# A Nanobody on the Strand Face of a YceI-like Domain

One arginine in a β-strand gives this site its character. In the starting model it lay against two aromatic side chains of the binder at once, one from CDR1 and one from CDR3. The target was a lipid/polyisoprenoid-binding YceI-like domain-containing protein from Actinomycetes, and the binder was a nanobody, a single-domain antibody. The structures described here, and every verdict of better or worse, were computed; none was measured in an experiment.

Target sequence: MNTTGSNATAIPRLGHYTIDTSRSSIAFTSRHFFNLLPVHGTFGIRAGTVEVAEPLSESSVRVEVDAGSISSGNEQRDAAVRSAKFLDTDRRPLFTFVSERVDTTTVSGTLTACGVERPVSLSIVRSEVAEETFTVRATARIDRTDFGITAARAMAGRVLDLTLEATCVRR

Starting nanobody: QVQLVESGGGLVQPRGSLRLSCAASGFTVDSAWMSWYRQAPGKEREMVSTIEPYIDNANYSDSVKGRFTISRDNAKNTVYLHMNSLKPEDTAVYYCNAYFKNRNPWGQGTQVTVSS

The two are predicted to dock like this:
Amino acid sequence: MNTTGSNATAIPRLGHYTIDTSRSSIAFTSRHFFNLLPVHGTFGIRAGTVEVAEPLSESSVRVEVDAGSISSGNEQRDAAVRSAKFLDTDRRPLFTFVSERVDTTTVSGTLTACGVERPVSLSIVRSEVAEETFTVRATARIDRTDFGITAARAMAGRVLDLTLEATCVRR
Amino acid sequence: QVQLVESGGGLVQPRGSLRLSCAASGFTVDSAWMSWYRQAPGKEREMVSTIEPYIDNANYSDSVKGRFTISRDNAKNTVYLHMNSLKPEDTAVYYCNAYFKNRNPWGQGTQVTVSS
């Protein structure tokens, strides 16, 4: 459900922000097409910046995600995900998102993962704004096969629901 | 007008060194994400190194860690890739890339060839 009024999300003070990686994360849940339990996990953010501009559409976002930081609560699964058959994190250590359009509810852009570029839209669902920081929660849905990640364990679904929590500090 | 111009490529012997340059105009390299990518014949373009705006927070692919260094010279508005201990596998066209203000310009590329 979206907010009742349409645009409940606050807009941060103009300027250059860096993502505080110690207070920011990406959570995912994989979906199943059986009665098996979903897989939950996280990726860490390696670095990122947000330029907040006027008009808002001139704002920009770039995020580097540490692909090797996968943590699903199962070390054998995590190691398999890092391996050359899946993410190949030794060769491809980053997922990269760059924005192309920003408005009050949506950040649209390109996600590069596993050498493949695909459009992705992040839905902003909450924003908390302070003088020199803001915290945003955003969501996205990713079909991992769009990135060529087709080797599947029997228990893991194709579609991942992502939740980004980012704390951004004005510089 | 935004432009990125790479230079410094060439033929080099294995274990040799080379410095690539990316001269930028139309924006300030200090305020942009700057990156080097490379593409070998028949392969997909891959990230080599990135560096964050304003600070020296750089990242490298595992294949180049410890051998390559990205840096910027704000006075010359130029980004470098310092390449050491070169291997035949490093043979590729190297591209400079920037990201700023939702723009993602690329340079024309410079060829690096490491003899076998």

Residues are numbered sequentially along each chain, not by an antibody scheme. The arginine was the target's R62. The nanobody's W33 (CDR1) covered it along with A47, G48, T49 and E64, while Y99 (CDR3) reached it from the neighboring S60, V61 and V98. CDR2 lay across H16, R46, T49 and L94. Near the target loop at D90 to P93, charge mattered: the binder's E46 paired with R91, but its D62 sat close to D90, a like charge.

## The CDR3 aromatic

The first variant was Y99I. In the starting design, Y99 packed against the target's S60, V61, R62 and V98, and its side chain hydrogen-bonded to S99 and to the backbone of V61 and S99. Predicted affinity was far lower, and the starting design remained the incumbent. The model no longer placed the complex with confidence, so there were no new contacts to read. Isoleucine is greasy but has neither an aromatic ring nor a hydroxyl, and losing one or both probably mattered.

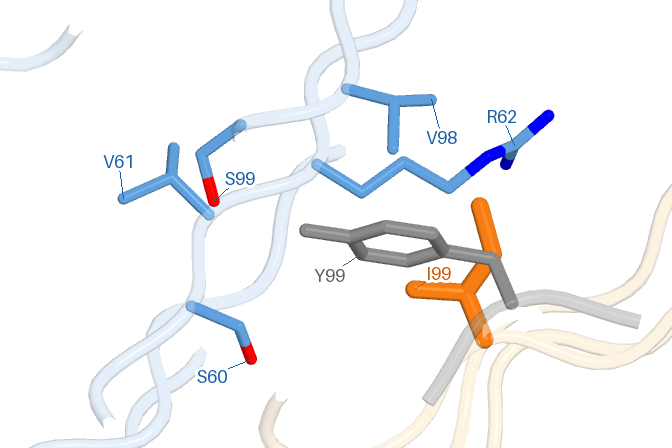
Y99I in close-up, with the old side chain in gray, the new one in orange and target residues S60, V61, R62, V98 and S99 in blue. These views use one predicted model apiece and draw its polar contacts as dashes; the text follows the consensus of the predictions, so the two can differ.

The next substitution at this position, Y99F, kept the ring and removed only the hydroxyl. The contacts at stake were the same: packing on S60, V61, R62 and V98, plus the hydrogen bonds to V61 and S99. By the score this variant was superior, and it became the incumbent. F99 held all four packing contacts and added S99, which the binder's N102 now touched as well. The hydrogen bonds were gone, so they had probably contributed little on balance.

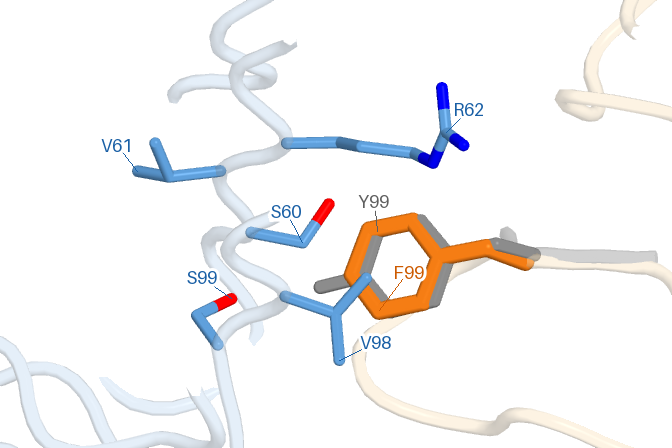
Y99F in close-up, with target residues S60, V61, R62, V98 and S99.

## Between the CDR2 edge and CDR3

N59E placed a negative charge at the edge of CDR2, where N59 had rested on the target's R46. The change was computed to be strongly unfavorable, and the incumbent stayed as it was. No reliable arrangement of the complex emerged. An acid beside an arginine might have been expected to help, so the contacts do not explain this result.

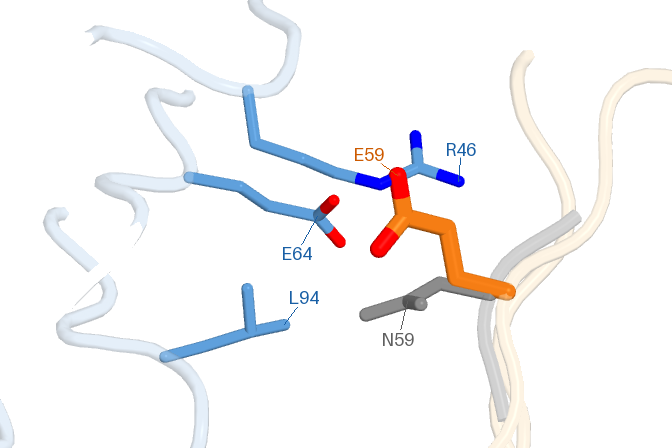
N59E laid onto the earlier design's pose, with target residues R46, E64 and L94.

F99R returned to CDR3, exchanging the ring that covered S60, V61, R62, V98 and S99 for a long, positively charged side chain. This variant was greatly inferior by the score and was not carried forward. Once again the model could not settle on a binding arrangement. The likely reason is that the substitution gave up the aromatic surface and brought a second positive charge toward R62.

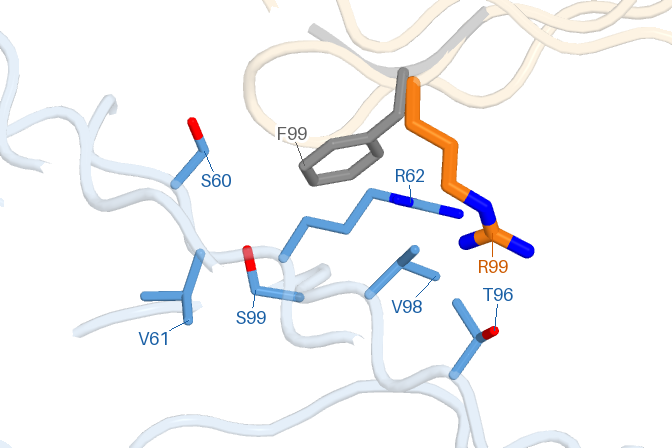
F99R laid onto the earlier design's pose, with target residues S60, V61, R62, T96, V98 and S99.

F99W tested a larger aromatic against the same five target residues. Predicted affinity was lower, though not drastically so, and F99 was retained. W99 still packed against S60, V61, R62 and V98 but lost S99. Elsewhere, the binder's N102 let go of S99 and E100, and its E52 let go of T49. The bulkier ring was probably harder to accommodate without disturbing its neighbors.

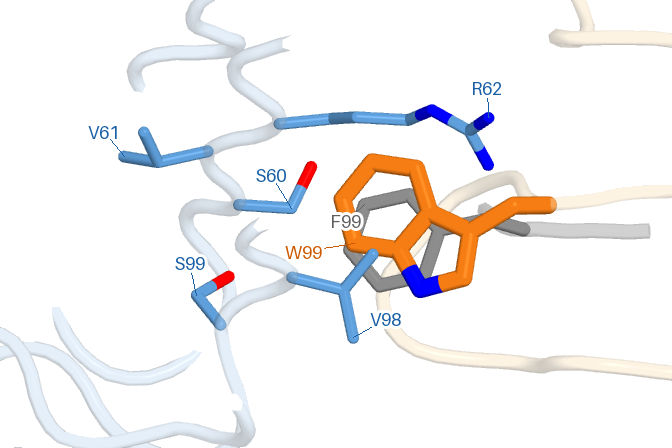
F99W in close-up, with target residues S60, V61, R62, V98 and S99.

## The CDR2 edge and its neighbor

N59F put an aromatic ring where N59 had touched only R46. The substitution was computed to be favorable, and the incumbent now carried both F99 and F59. The new side chain kept R46 and extended to P93 and L94, while E52 lost its contact with T49. The gain probably came from replacing a small polar group with a broad nonpolar one beside a proline and a leucine.

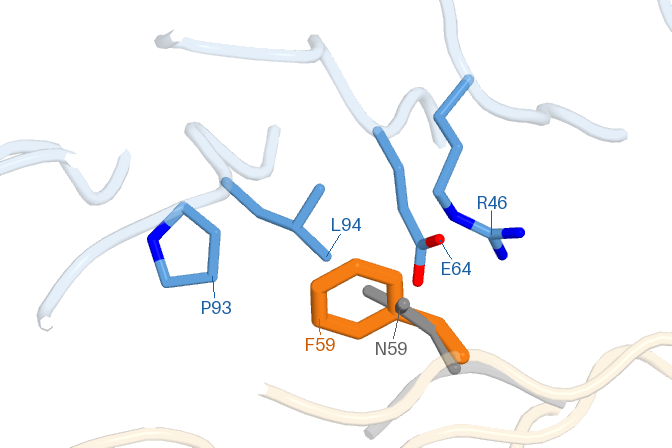
N59F in close-up, with target residues R46, E64, P93 and L94.

E52L removed a negative charge from the middle of CDR2. E52 had made only glancing contact with the target's T18, A47 and T49. Even so, predicted affinity was much lower, and the variant was set aside. L52 packed against A47, but the whole binder moved slightly. E44 paired with R91, P53 met T49 and Y54 hydrogen-bonded to H16, while M47 lost L94, P53 lost H16 and F59 lost P93. One nonpolar contact probably did not repay those losses, though why the binder moved is unclear.

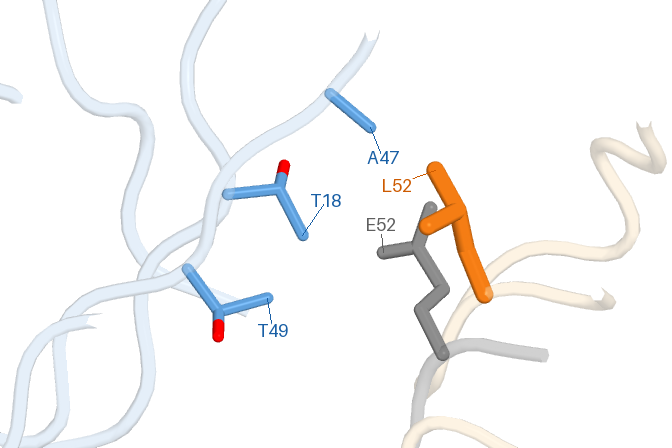
E52L in close-up, with target residues T18, A47 and T49.

## The CDR1 tryptophan and the serine beside it

W33F was the mildest of the changes made to the CDR1 tryptophan. W33 lay across the target's A47, G48, T49, R62 and E64 and hydrogen-bonded to T49. By the score the phenylalanine variant was far inferior, and W33 stayed. The modelled complex lost its definition. Phenylalanine is aromatic too, but it is smaller and cannot form tryptophan's hydrogen bond, which may be why it fell short.

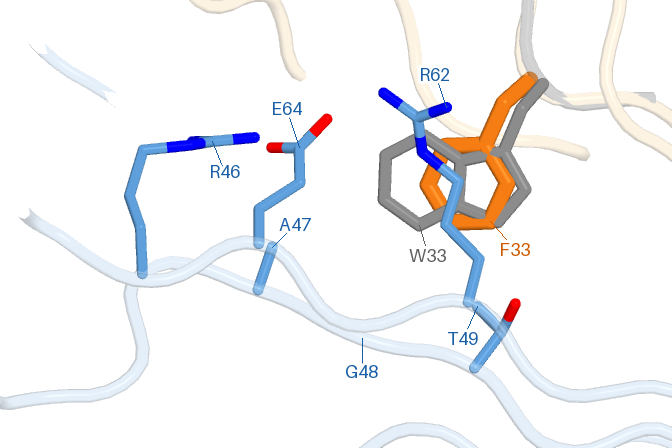
W33F laid onto the earlier design's pose, with target residues R46, A47, G48, T49, R62 and E64.

W33S went further, exchanging the same broad contact surface and T49 hydrogen bond for a very small polar side chain. It was computed to be highly unfavorable, and the incumbent was unchanged. No trustworthy placement was obtained. Serine can still form hydrogen bonds, but it is probably too small to cover what the indole had covered.

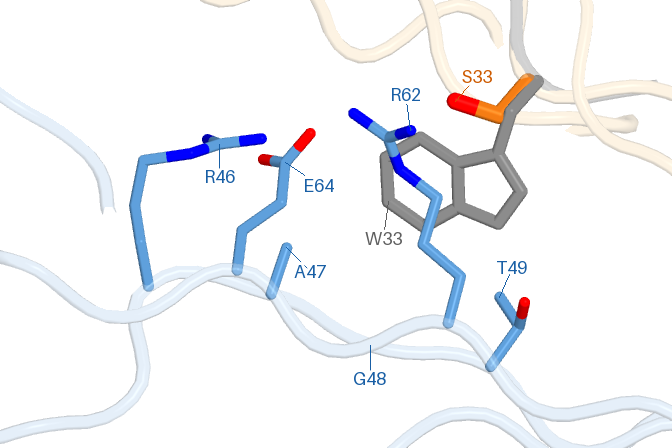
W33S laid onto the earlier design's pose, with target residues R46, A47, G48, T49, R62 and E64.

S35R altered a CDR1 residue whose only contact was a light brush against the target's R62. Predicted affinity dropped sharply, and S35 was kept. The model gave no dependable view of how the variant might bind. Arginine is far larger than serine and carries the same charge as R62, so crowding, repulsion or both are plausible causes.

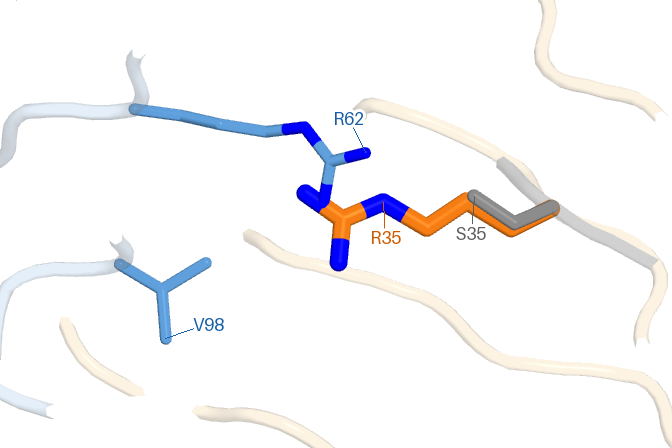
S35R laid onto the earlier design's pose, with target residues R62 and V98.

## The CDR2 tip and edge

Y54N replaced the tyrosine that rested on the target's H16. The variant was much inferior by the score and went no further. The binder took up a different position, in which N54 had no lasting contact with the target. Asparagine lacks the aromatic ring that had covered the histidine, which is a probable part of the cause.

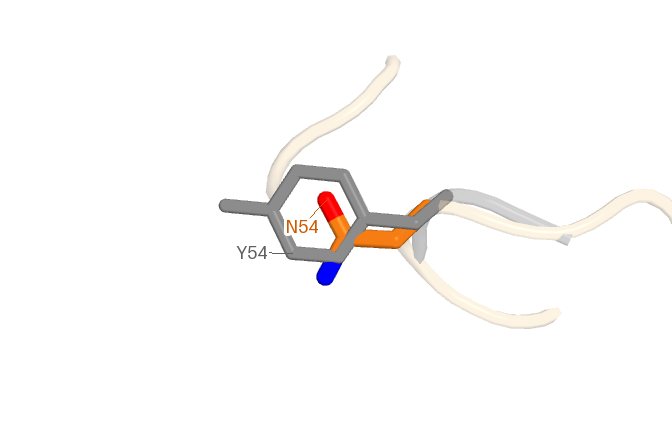
Y54N, with the old binder laid onto the new pose; no target residue lies close enough to be drawn.

F59L asked whether a smaller nonpolar side chain could do the work of the ring that touched R46, P93 and L94. It was computed to be markedly unfavorable, so F59 remained in the incumbent. The binder shifted, and L59 kept R46 but lost both P93 and L94. Leucine is nonpolar but smaller and not aromatic, and it probably covered too little of this patch.

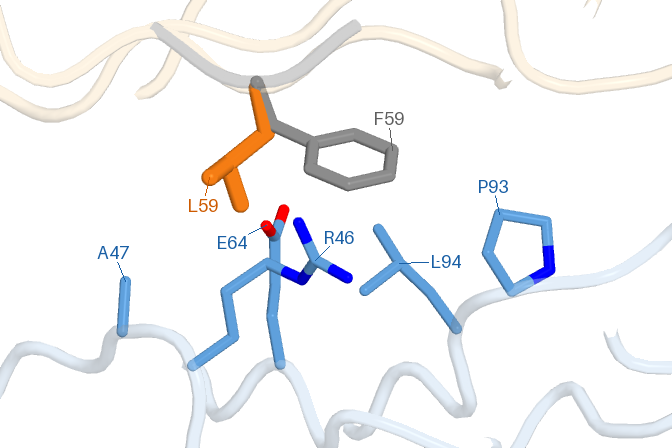
F59L in close-up, with target residues R46, A47, E64, P93 and L94.

P53H changed the residue next to Y54, a proline that also packed against H16. Predicted affinity was far lower, and P53 was retained. The complex could not be modelled with confidence. Histidine is more polar than proline, and that may have suited the contact poorly, although no new contacts were available to test the idea.

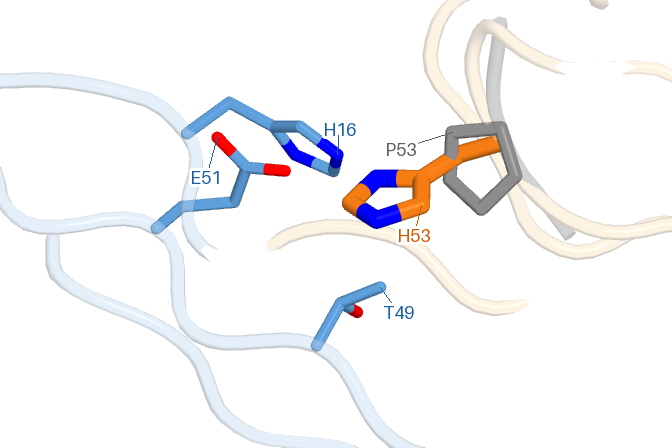
P53H laid onto the earlier design's pose, with target residues H16, T49 and E51.

Y54H kept an aromatic ring at the CDR2 tip, again in place of the tyrosine on H16. By the score it was greatly inferior, and the incumbent stood. H54 held no stable contact with the target. Its ring is smaller and more polar than tyrosine's, so aromatic character alone was apparently not enough here.

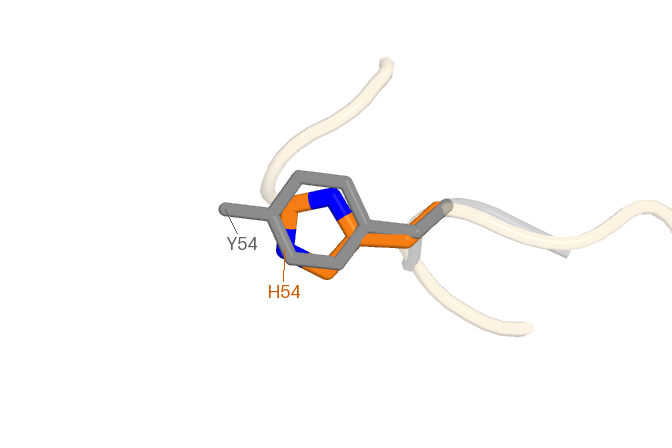
Y54H, with the old binder laid onto the new pose; no target residue lies close enough to be drawn.

## CDR1 and CDR3 revisited

S35N offered a modest, uncharged enlargement of the serine that grazed R62. The substitution was computed to be very unfavorable and was not adopted. The binder settled elsewhere on the target, with N35 just reaching H40. Since this side chain carries no charge, size or added polarity may be a problem at position 35 even without repulsion.

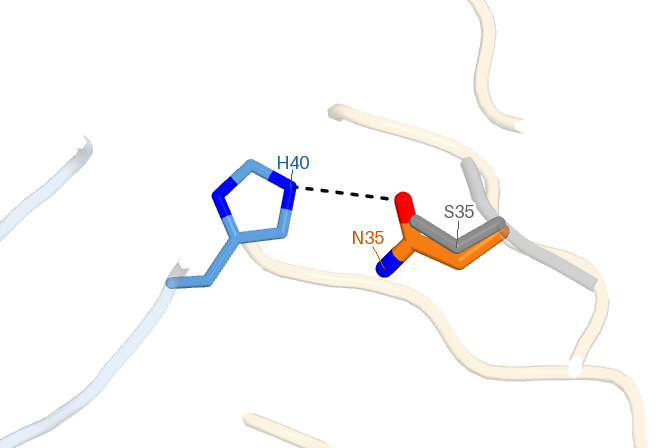
S35N, with the old binder laid onto the new pose and target residue H40.

F99L kept a nonpolar side chain at the CDR3 position that met S60, V61, R62, V98 and S99, but removed the ring. Predicted affinity was again far lower, and F99 stayed. The binder moved to another arrangement, where L99 met the target's A27 and H40 instead. As with isoleucine, a greasy side chain without a ring apparently could not hold the original site.

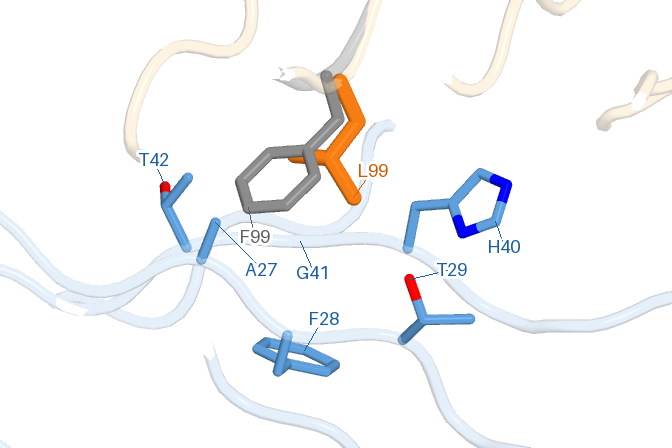
F99L, with the old binder laid onto the new pose and target residues A27, F28, T29, H40, G41 and T42.

W33N tried a polar side chain of intermediate size in place of the tryptophan on A47, G48, T49, R62 and E64, with its hydrogen bond to T49. The variant was far inferior by the score, leaving W33 in place. No convincing complex was modelled. Asparagine can form hydrogen bonds but offers little surface, which probably left much of this patch uncovered.

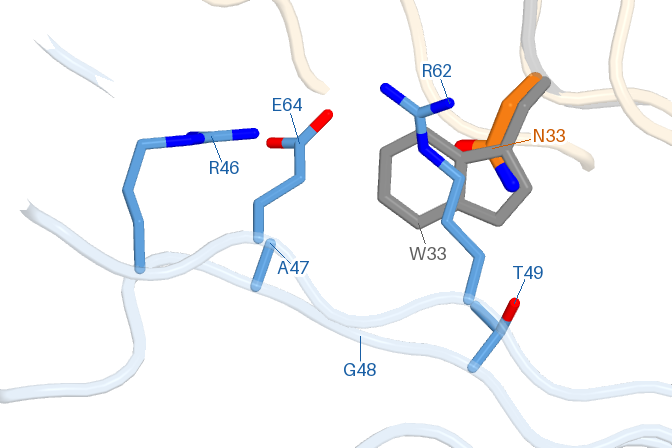
W33N laid onto the earlier design's pose, with target residues R46, A47, G48, T49, R62 and E64.

F99Y restored the original tyrosine, this time beside F59. The phenylalanine it replaced packed against S60, V61, R62, V98 and S99. Predicted affinity was essentially unchanged, and the incumbent was kept. Y99 held S60, V61, R62 and V98 and regained its hydrogen bonds to S99 and to the backbone of V61 and S99, while N102 lost its packing on S99. These gains and losses probably offset each other. The contacts do not show why phenylalanine had led more clearly when residue 59 was asparagine.

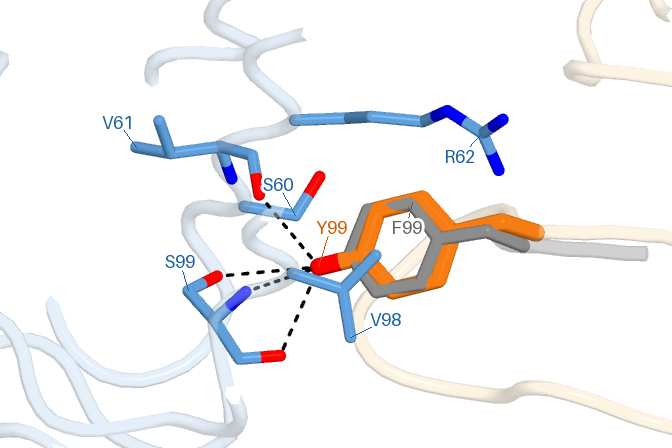
F99Y in close-up, with target residues S60, V61, R62, V98 and S99.

## The assembled interface

The best design overall was the starting nanobody with Y99F + N59F. Its predicted affinity was far higher than that of the start, and its interface was modelled with confidence.

Final nanobody: QVQLVESGGGLVQPRGSLRLSCAASGFTVDSAWMSWYRQAPGKEREMVSTIEPYIDNAFYSDSVKGRFTISRDNAKNTVYLHMNSLKPEDTAVYYCNAFFKNRNPWGQGTQVTVSS

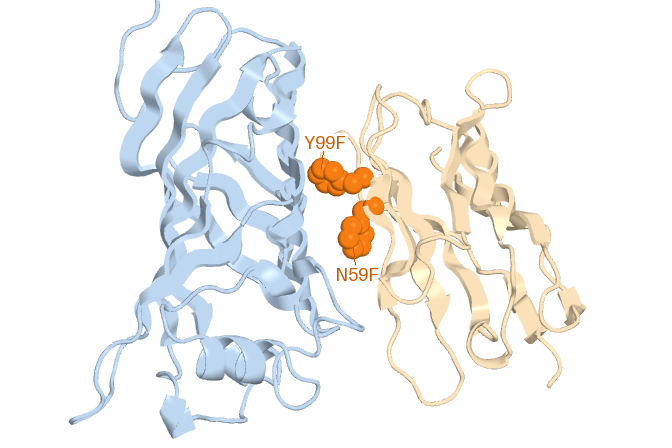
The whole final complex, with the target in pale blue, the binder in pale orange and the side chains that differ from the start as orange spheres.

## What this target wants from a binder

The predictions favor a binder that covers the strand face with aromatic side chains from all three CDRs. Position 33 calls for tryptophan: phenylalanine, serine and asparagine all fared far worse over A47, G48, T49, R62 and E64. Position 99 calls for a ring of moderate size. Phenylalanine and tyrosine both served, with phenylalanine ahead in one background and level in the other; tryptophan was worse, and isoleucine, leucine and arginine were far worse.

At position 59, phenylalanine suited R46, P93 and L94 better than asparagine did, while leucine and glutamate were strongly disfavored. At the CDR2 tip, Y54 and P53 are best kept against H16, although only asparagine and histidine were tried at the first and only histidine at the second.

Two positions mattered more than their slight contacts suggested. S35 is best left small, since both arginine and asparagine were far worse. E52 is best left alone, though leucine was its only replacement and the reason remains unclear.

Other contacts in the final model were never varied: T50 hydrogen-bonded to R62 and E64, N102 met S59, S60, S99 and E100, M47 met L94, and E44 paired with R92. They are reasonable to preserve, but their value is untested even by calculation. The same is true of D62, whose negative charge still sits near the target's D90.

The things to avoid are shrinking the aromatic residues, placing a positive charge near R62, and assuming that a residue with few contacts can be changed freely.